A binder for this site on a putative pterin-4-alpha-carbinolamine dehydratase has to satisfy different kinds of chemistry at once. An exposed strand edge offers backbone hydrogen bonds, while the helix beside it runs from aromatic and aliphatic side chains at one end to serine and glutamates at the other.

Target sequence: MTLERLDPDQIEACMKNLHQWQHAVSESCITKEWRFANFKTAIAMLVKVSELAEQHNHHPEMVSAYTTVRIKLWTHDVQGLSTKDFELAQAIDNLVAQVF

Starting minibinder, 67 residues: GKVTIVFRPPEEELLDVEVIDKDEDGAAVLRFKNADGEIALEIRSEKARKLSAERLGDNVWRVTLEF

This is the structural model for those sequences.
Amino acid sequence: MTLERLDPDQIEACMKNLHQWQHAVSESCITKEWRFANFKTAIAMLVKVSELAEQHNHHPEMVSAYTTVRIKLWTHDVQGLSTKDFELAQAIDNLVAQVF
Amino acid sequence: GKVTIVFRPPEEELLDVEVIDKDEDGAAVLRFKNADGEIALEIRSEKARKLSAERLGDNVWRVTLEF
């Protein structure tokens, strides 16, 4: 299946299926921020997200500052957003809900 | 593939890291040590083939997971 850049209407529809992700239009990406009870939990979350990203063959930007985690998703090959971004975003939400 | 995490520890400086390629359960492990030589943070992955760490600056670290 060939990756294609999503248009604004497709992005809007995909965003409706997500919880608390933000569309940063000027950067052509989606982002979300979590705050955990402690730093070790924030890091544990990021390790599991890394494993999930590998399963999806799609790699986010992941940063932790103290107990706050920020994840940014976009698809370099299409210079914007693709279905892979939204699939991984949903998988991350599910992971956090189930494990953290 | 390779996935990276950049982080800044909140309360104490991490000065050193011990790399364990494979623990008794087969996991790759990083153990970060504070100024007292105590393990202050452990990063462990059963799925990654290798973990590595690089200090980027003033108490900022990059961890790379290789699968």

The binder's first strand pairs with target Met62, Ser64 and Tyr66, and side chains from its first, fourth and sixth strands cover the target helix from Phe39 to Glu54. All structures and outcomes here are predicted by computation, not measured in a laboratory. Each trial mutates the best design so far, called the parent, and is compared with it.

Trial 1 mutates binder Gly1 to Tyr, and the result is inferior by the score. Glycine starts the first strand with a backbone hydrogen bond to target Glu54. Tyrosine instead rests against target Glu54 and His59, and binder Val6 and Arg8 lose their backbone bonds to target Ser64. Accommodating the ring may disturb the strand pairing.

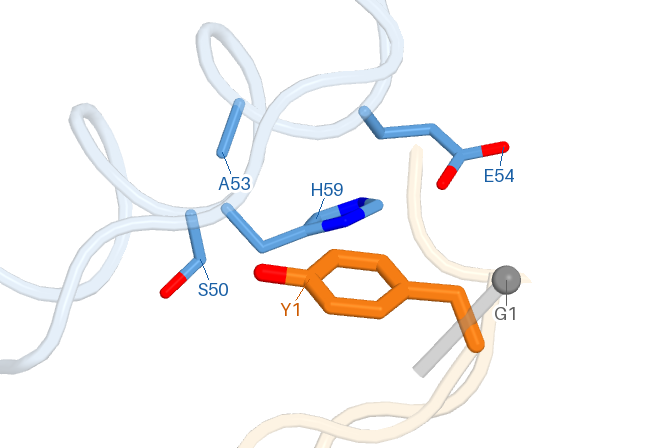
Binder Gly1 to Tyr, with the old residue in gray, the new side chain in orange, and target Ser50, Ala53, Glu54 and His59 in blue. The close-ups each come from a single predicted structure, whose polar contacts are dashed; the text follows the consensus of the predictions, so the two can differ.

In trial 2, binder Arg8 to Val leaves the score about unchanged. This first-strand residue keeps its backbone bond to target Ser64 but gives up bonding and packing with Tyr66. Valine's preference for strands may offset the loss.

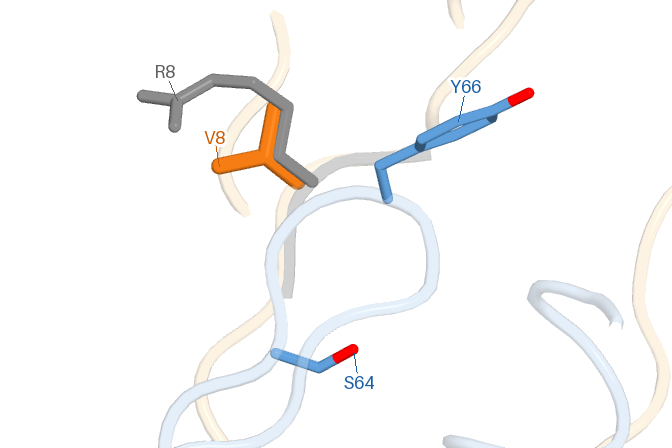
Binder Arg8 to Val, with target Ser64 and Tyr66.

Binder Phe67 to Met, in trial 3, is far inferior by the score. The ring at the end of the sixth strand lies across target Ser50, Glu51 and Glu54. Methionine misses Ser50, and the first strand's backbone bonds to target Ser64 disappear. A broad, rigid ring probably covers this stretch of helix better than a flexible chain.

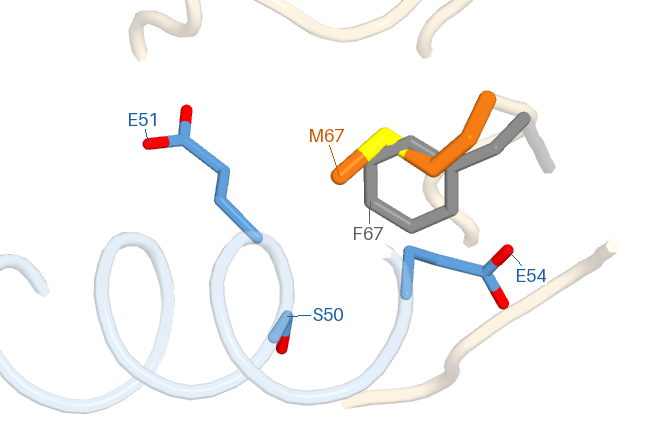
Binder Phe67 to Met, beside target Ser50, Glu51 and Glu54.

Trial 4 changes binder Pro10 to Glu and scores level with the parent. Proline, in the loop after the first strand, touches target Phe39 and Tyr66, whereas glutamate reaches only Tyr66. The Phe39 contact seems dispensable, perhaps because other binder residues also cover that ring.

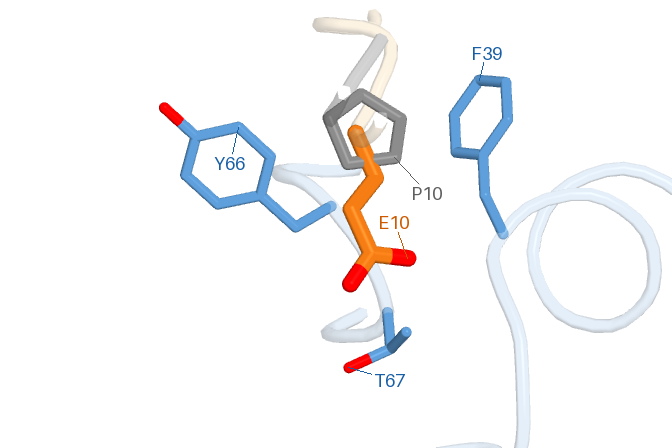
Binder Pro10 to Glu, near target Phe39, Tyr66 and Thr67.

With binder Lys2 to Val, trial 5 makes little difference to the score. This first-strand lysine only grazes target His59, and valine is similarly peripheral to Glu54 and His59, so little is gained or lost.

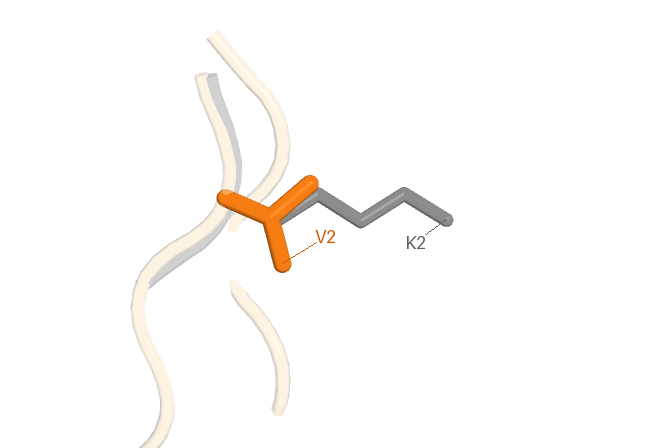
Binder Lys2 to Val, with no target residue near enough to draw.

Trial 6 combines binder Val3 to Ala, Pro10 to Met and Leu65 to Phe, and is neither superior nor inferior by the score. On the first strand, alanine keeps target Ser50 but leaves His59. Methionine adds target Thr67 to the loop's contacts, and phenylalanine on the sixth strand reaches target Val47 as well as Ser50. The mutations could each be neutral, or their effects could cancel.

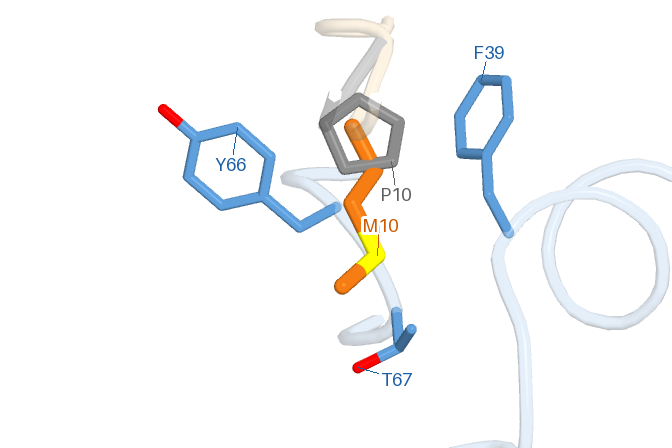
Binder Pro10 to Met, with target Phe39, Tyr66 and Thr67.

Mutating binder Ile43 to Met in trial 7 gives much the same score as the parent. Either side chain extends from the fourth strand to the target's own Ile43, which binder Leu41 now touches too. One nonpolar chain apparently substitutes for the other.

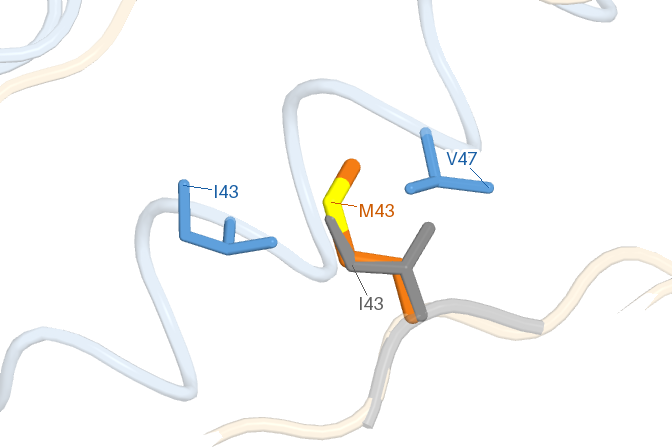
Binder Ile43 to Met, facing target Ile43 and Val47.

Trial 8, binder Glu46 to Ala, is on a par with the parent. Before and after, this loop residue merely brushes target Glu51, which suggests that any repulsion between the glutamates is minor.

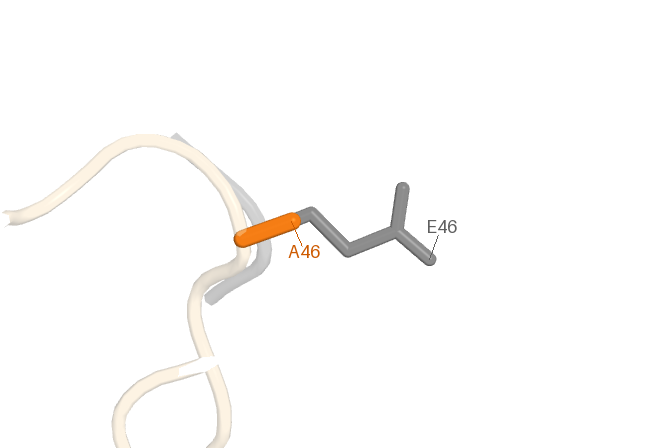
Binder Glu46 to Ala, with no target residue within drawing range.

In trial 9, binder Val6 to Trp hardly moves the score. Valine pairs through its backbone with target Met62 and Ser64, and tryptophan retains only the Ser64 bond. Neither side chain packs against the target, which may explain why such a change in size is tolerated.

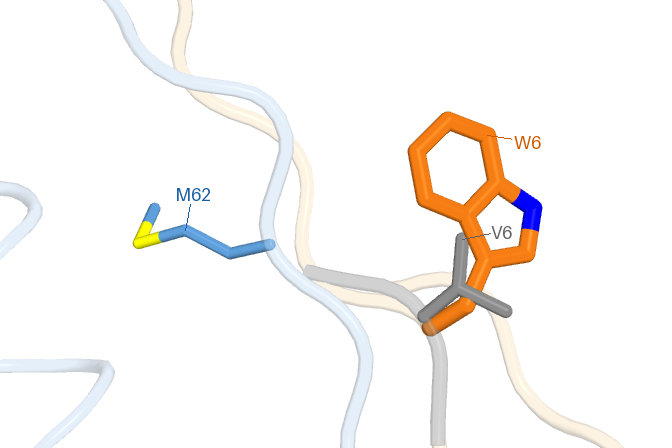
Binder Val6 to Trp, alongside target Met62.

Trial 10 turns binder Ile5 to Thr, making a design far inferior by the score. Isoleucine reaches from the first strand to target Leu46 and Val47. With threonine, the binder cannot be placed reliably, so its new contacts are unknown. The likely cost is a smaller side chain bringing a hydroxyl into a nonpolar patch.

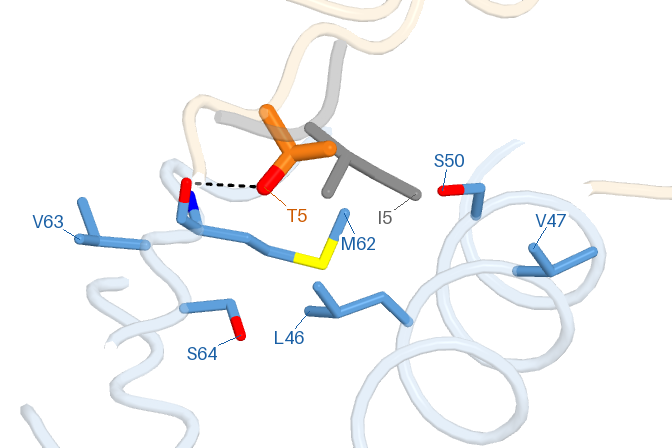
Binder Ile5 to Thr, among target Leu46, Val47, Ser50, Met62, Val63 and Ser64.

Binder Pro10 to Met, alone in trial 11, roughly matches the parent's score. Methionine preserves the contacts with target Phe39 and Tyr66 and extends to Thr67. Touching more of the target does not necessarily improve predicted binding.

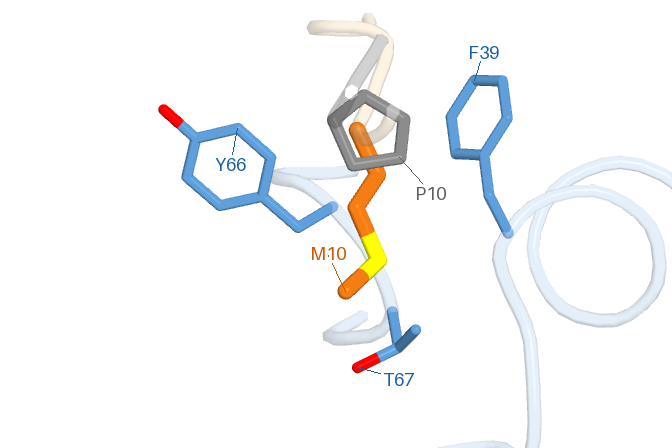
Binder Pro10 to Met, next to target Phe39, Tyr66 and Thr67.

Trial 12 mutates binder Phe7 to Met and is superior by the score. Both side chains project from the first strand onto target Phe39 and Ile43, so the contacts alone do not explain the gain. Flexible methionine may fit this nonpolar surface more comfortably. The Met7 design becomes the parent.

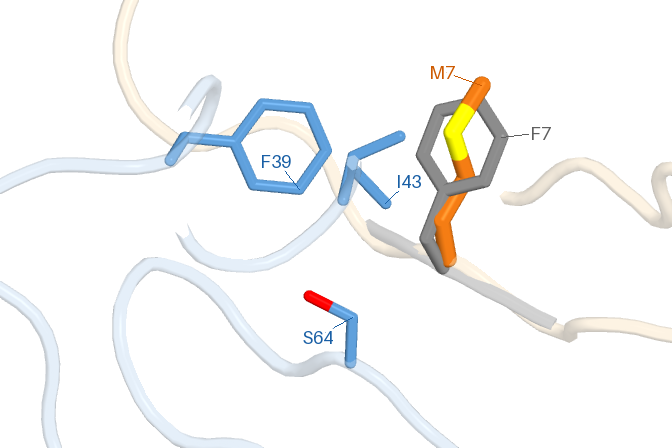
Binder Phe7 to Met, with target Phe39, Ile43 and Ser64.

Trial 13 applies binder Pro10 to Glu to this new parent, and the score stays about the same. As before, glutamate holds target Tyr66 and lets go of Phe39, consistent with a tolerant loop position.

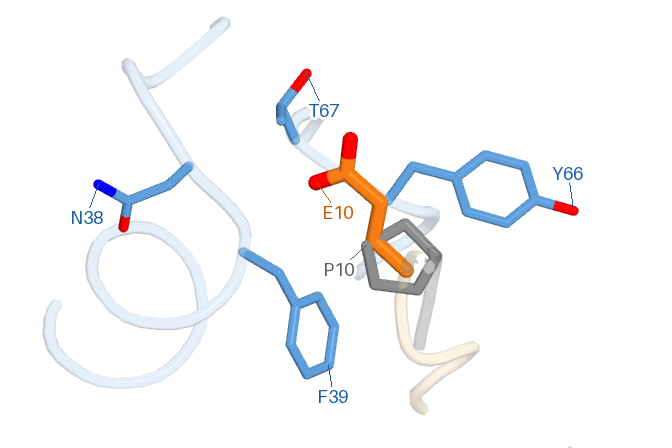
Binder Pro10 to Glu, near target Asn38, Phe39, Tyr66 and Thr67.

Together, binder Arg8 to Val, Pro10 to Glu and Glu46 to Lys make trial 14 superior by the score. Val8 keeps the backbone bonds to target Ser64 and Tyr66, and lies against Ala65 as well as Tyr66. Glu10 this time retains target Phe39 along with Tyr66. Lys46 has no persistent target contact, so there is no sign of a salt bridge to target Glu51, although its charge may suit that acidic region from a distance. Val8 and Glu10 are each neutral in earlier trials and Lys46 is untested alone, so none can take the credit. All three pass into the parent.

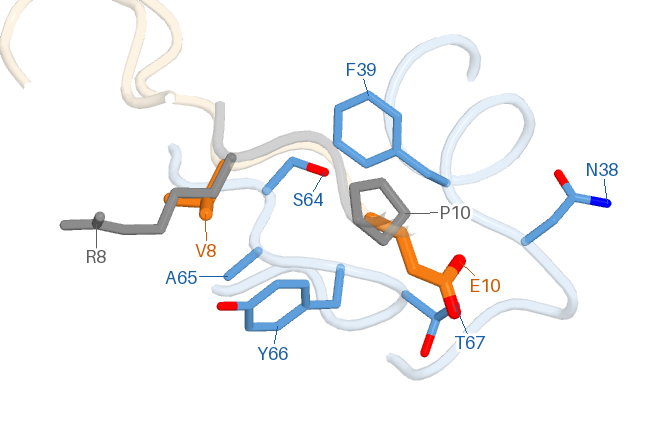
Binder Arg8 to Val and Pro10 to Glu, with target Asn38, Phe39, Ser64, Ala65, Tyr66 and Thr67.

In trial 15, binder Val3 to Ala proves superior by the score. Alanine stays against target Ser50 and gives up packing with His59, which now forms a hydrogen bond with the backbone of binder Lys2. The smaller side chain may make room for that bond. Trial 6 includes the same mutation without a gain, so its companions there may mask the benefit, or the benefit may depend on the newer parent. Ala3 is carried forward.

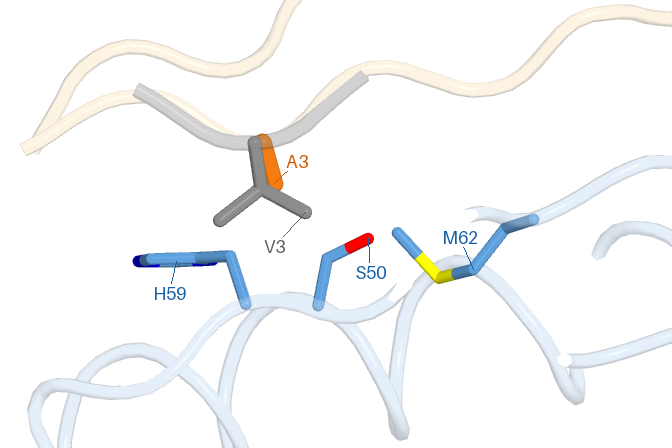
Binder Val3 to Ala, beside target Ser50, His59 and Met62.

Trial 16 joins binder Met7 to Leu, Arg44 to Leu and Phe67 to Met, and by the score it is far inferior. Leu7 still meets target Phe39 and Ile43, position 44 on the fourth strand still only skims target Val47, and Met67 keeps target Ser50, Glu51 and Glu54. Binder Val6 gains contact with target Val63, but the backbone bonds from binder Gly1 and Lys2 to target Glu54 and His59 are lost. Trial 3 makes Met67 a plausible cause, though the other mutations may contribute.

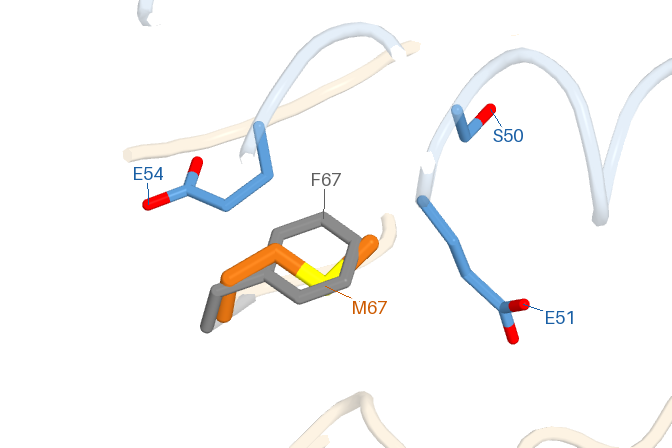
Binder Phe67 to Met, with target Ser50, Glu51 and Glu54.

Binder Leu65 to Tyr, in trial 17, is far inferior to the parent by the score. Tyrosine adds target Val47 to leucine's contact with Ser50. Meanwhile, binder Gly1 and Ser45 lose their hydrogen bonds to target Glu54 and Glu51, and binder Leu41 leaves target Phe39. Phenylalanine is tolerated here within the combination of trial 6, so the trouble may be a hydroxyl that is hard to bury, although the parents differ.

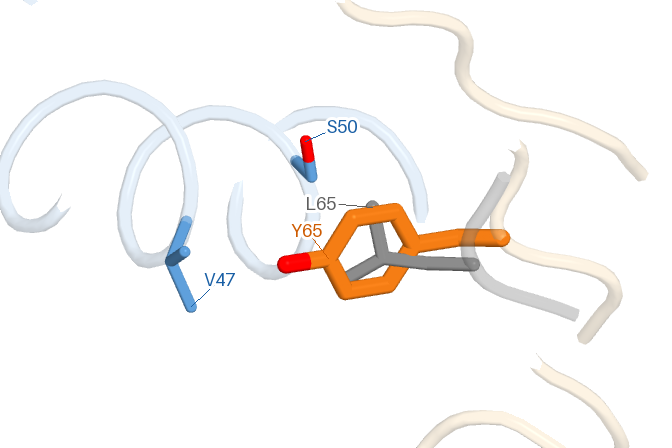
Binder Leu65 to Tyr, facing target Val47 and Ser50.

The best design overall comes from trial 15 and carries binder Val3 to Ala, Phe7 to Met, Arg8 to Val, Pro10 to Glu and Glu46 to Lys. It is far superior to the starting design by the score, and its interface is predicted with confidence.

Final sequence: GKATIVMVPEEEELLDVEVIDKDEDGAAVLRFKNADGEIALEIRSKKARKLSAERLGDNVWRVTLEF

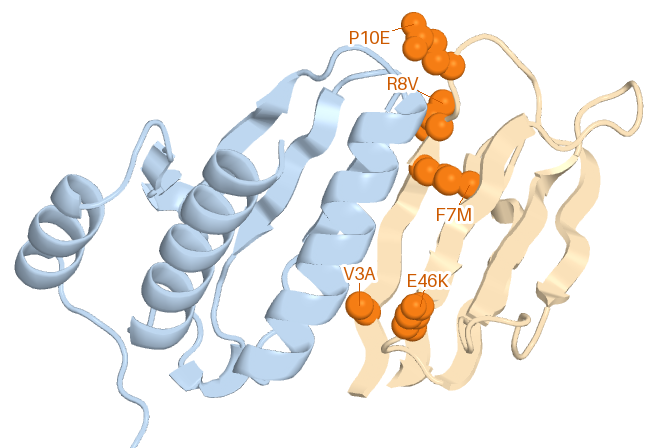
The whole final complex, with the target in pale blue, the binder in pale orange and the side chains that differ from the start as orange spheres.

For this target, the predictions favor a binder strand whose positions 6 and 8 pair with the backbone of target Met62, Ser64 and Tyr66, with nonpolar side chains facing the helix. Binder position 5 calls for a residue like isoleucine, which ends up against target Leu46 and Met62, and position 7 prefers methionine to phenylalanine against target Phe39 and Ile43. Small residues suit the start of the strand, where binder Gly1 and Ala3 accompany backbone bonds to target Glu54 and His59. On the sixth strand, the predictions favor keeping binder Leu65 on target Ser50 and the ring of binder Phe67 across target Ser50, Glu51 and Glu54.

Binder Val8, Glu10 and Lys46 are favored as a set, while binder positions 2, 6, 10 and 43 tolerate the alternatives tried. The changes to avoid, as computed, are a bulky ring at binder position 1, a small polar residue at 5, tyrosine at 65 and a flexible chain in place of the ring at 67.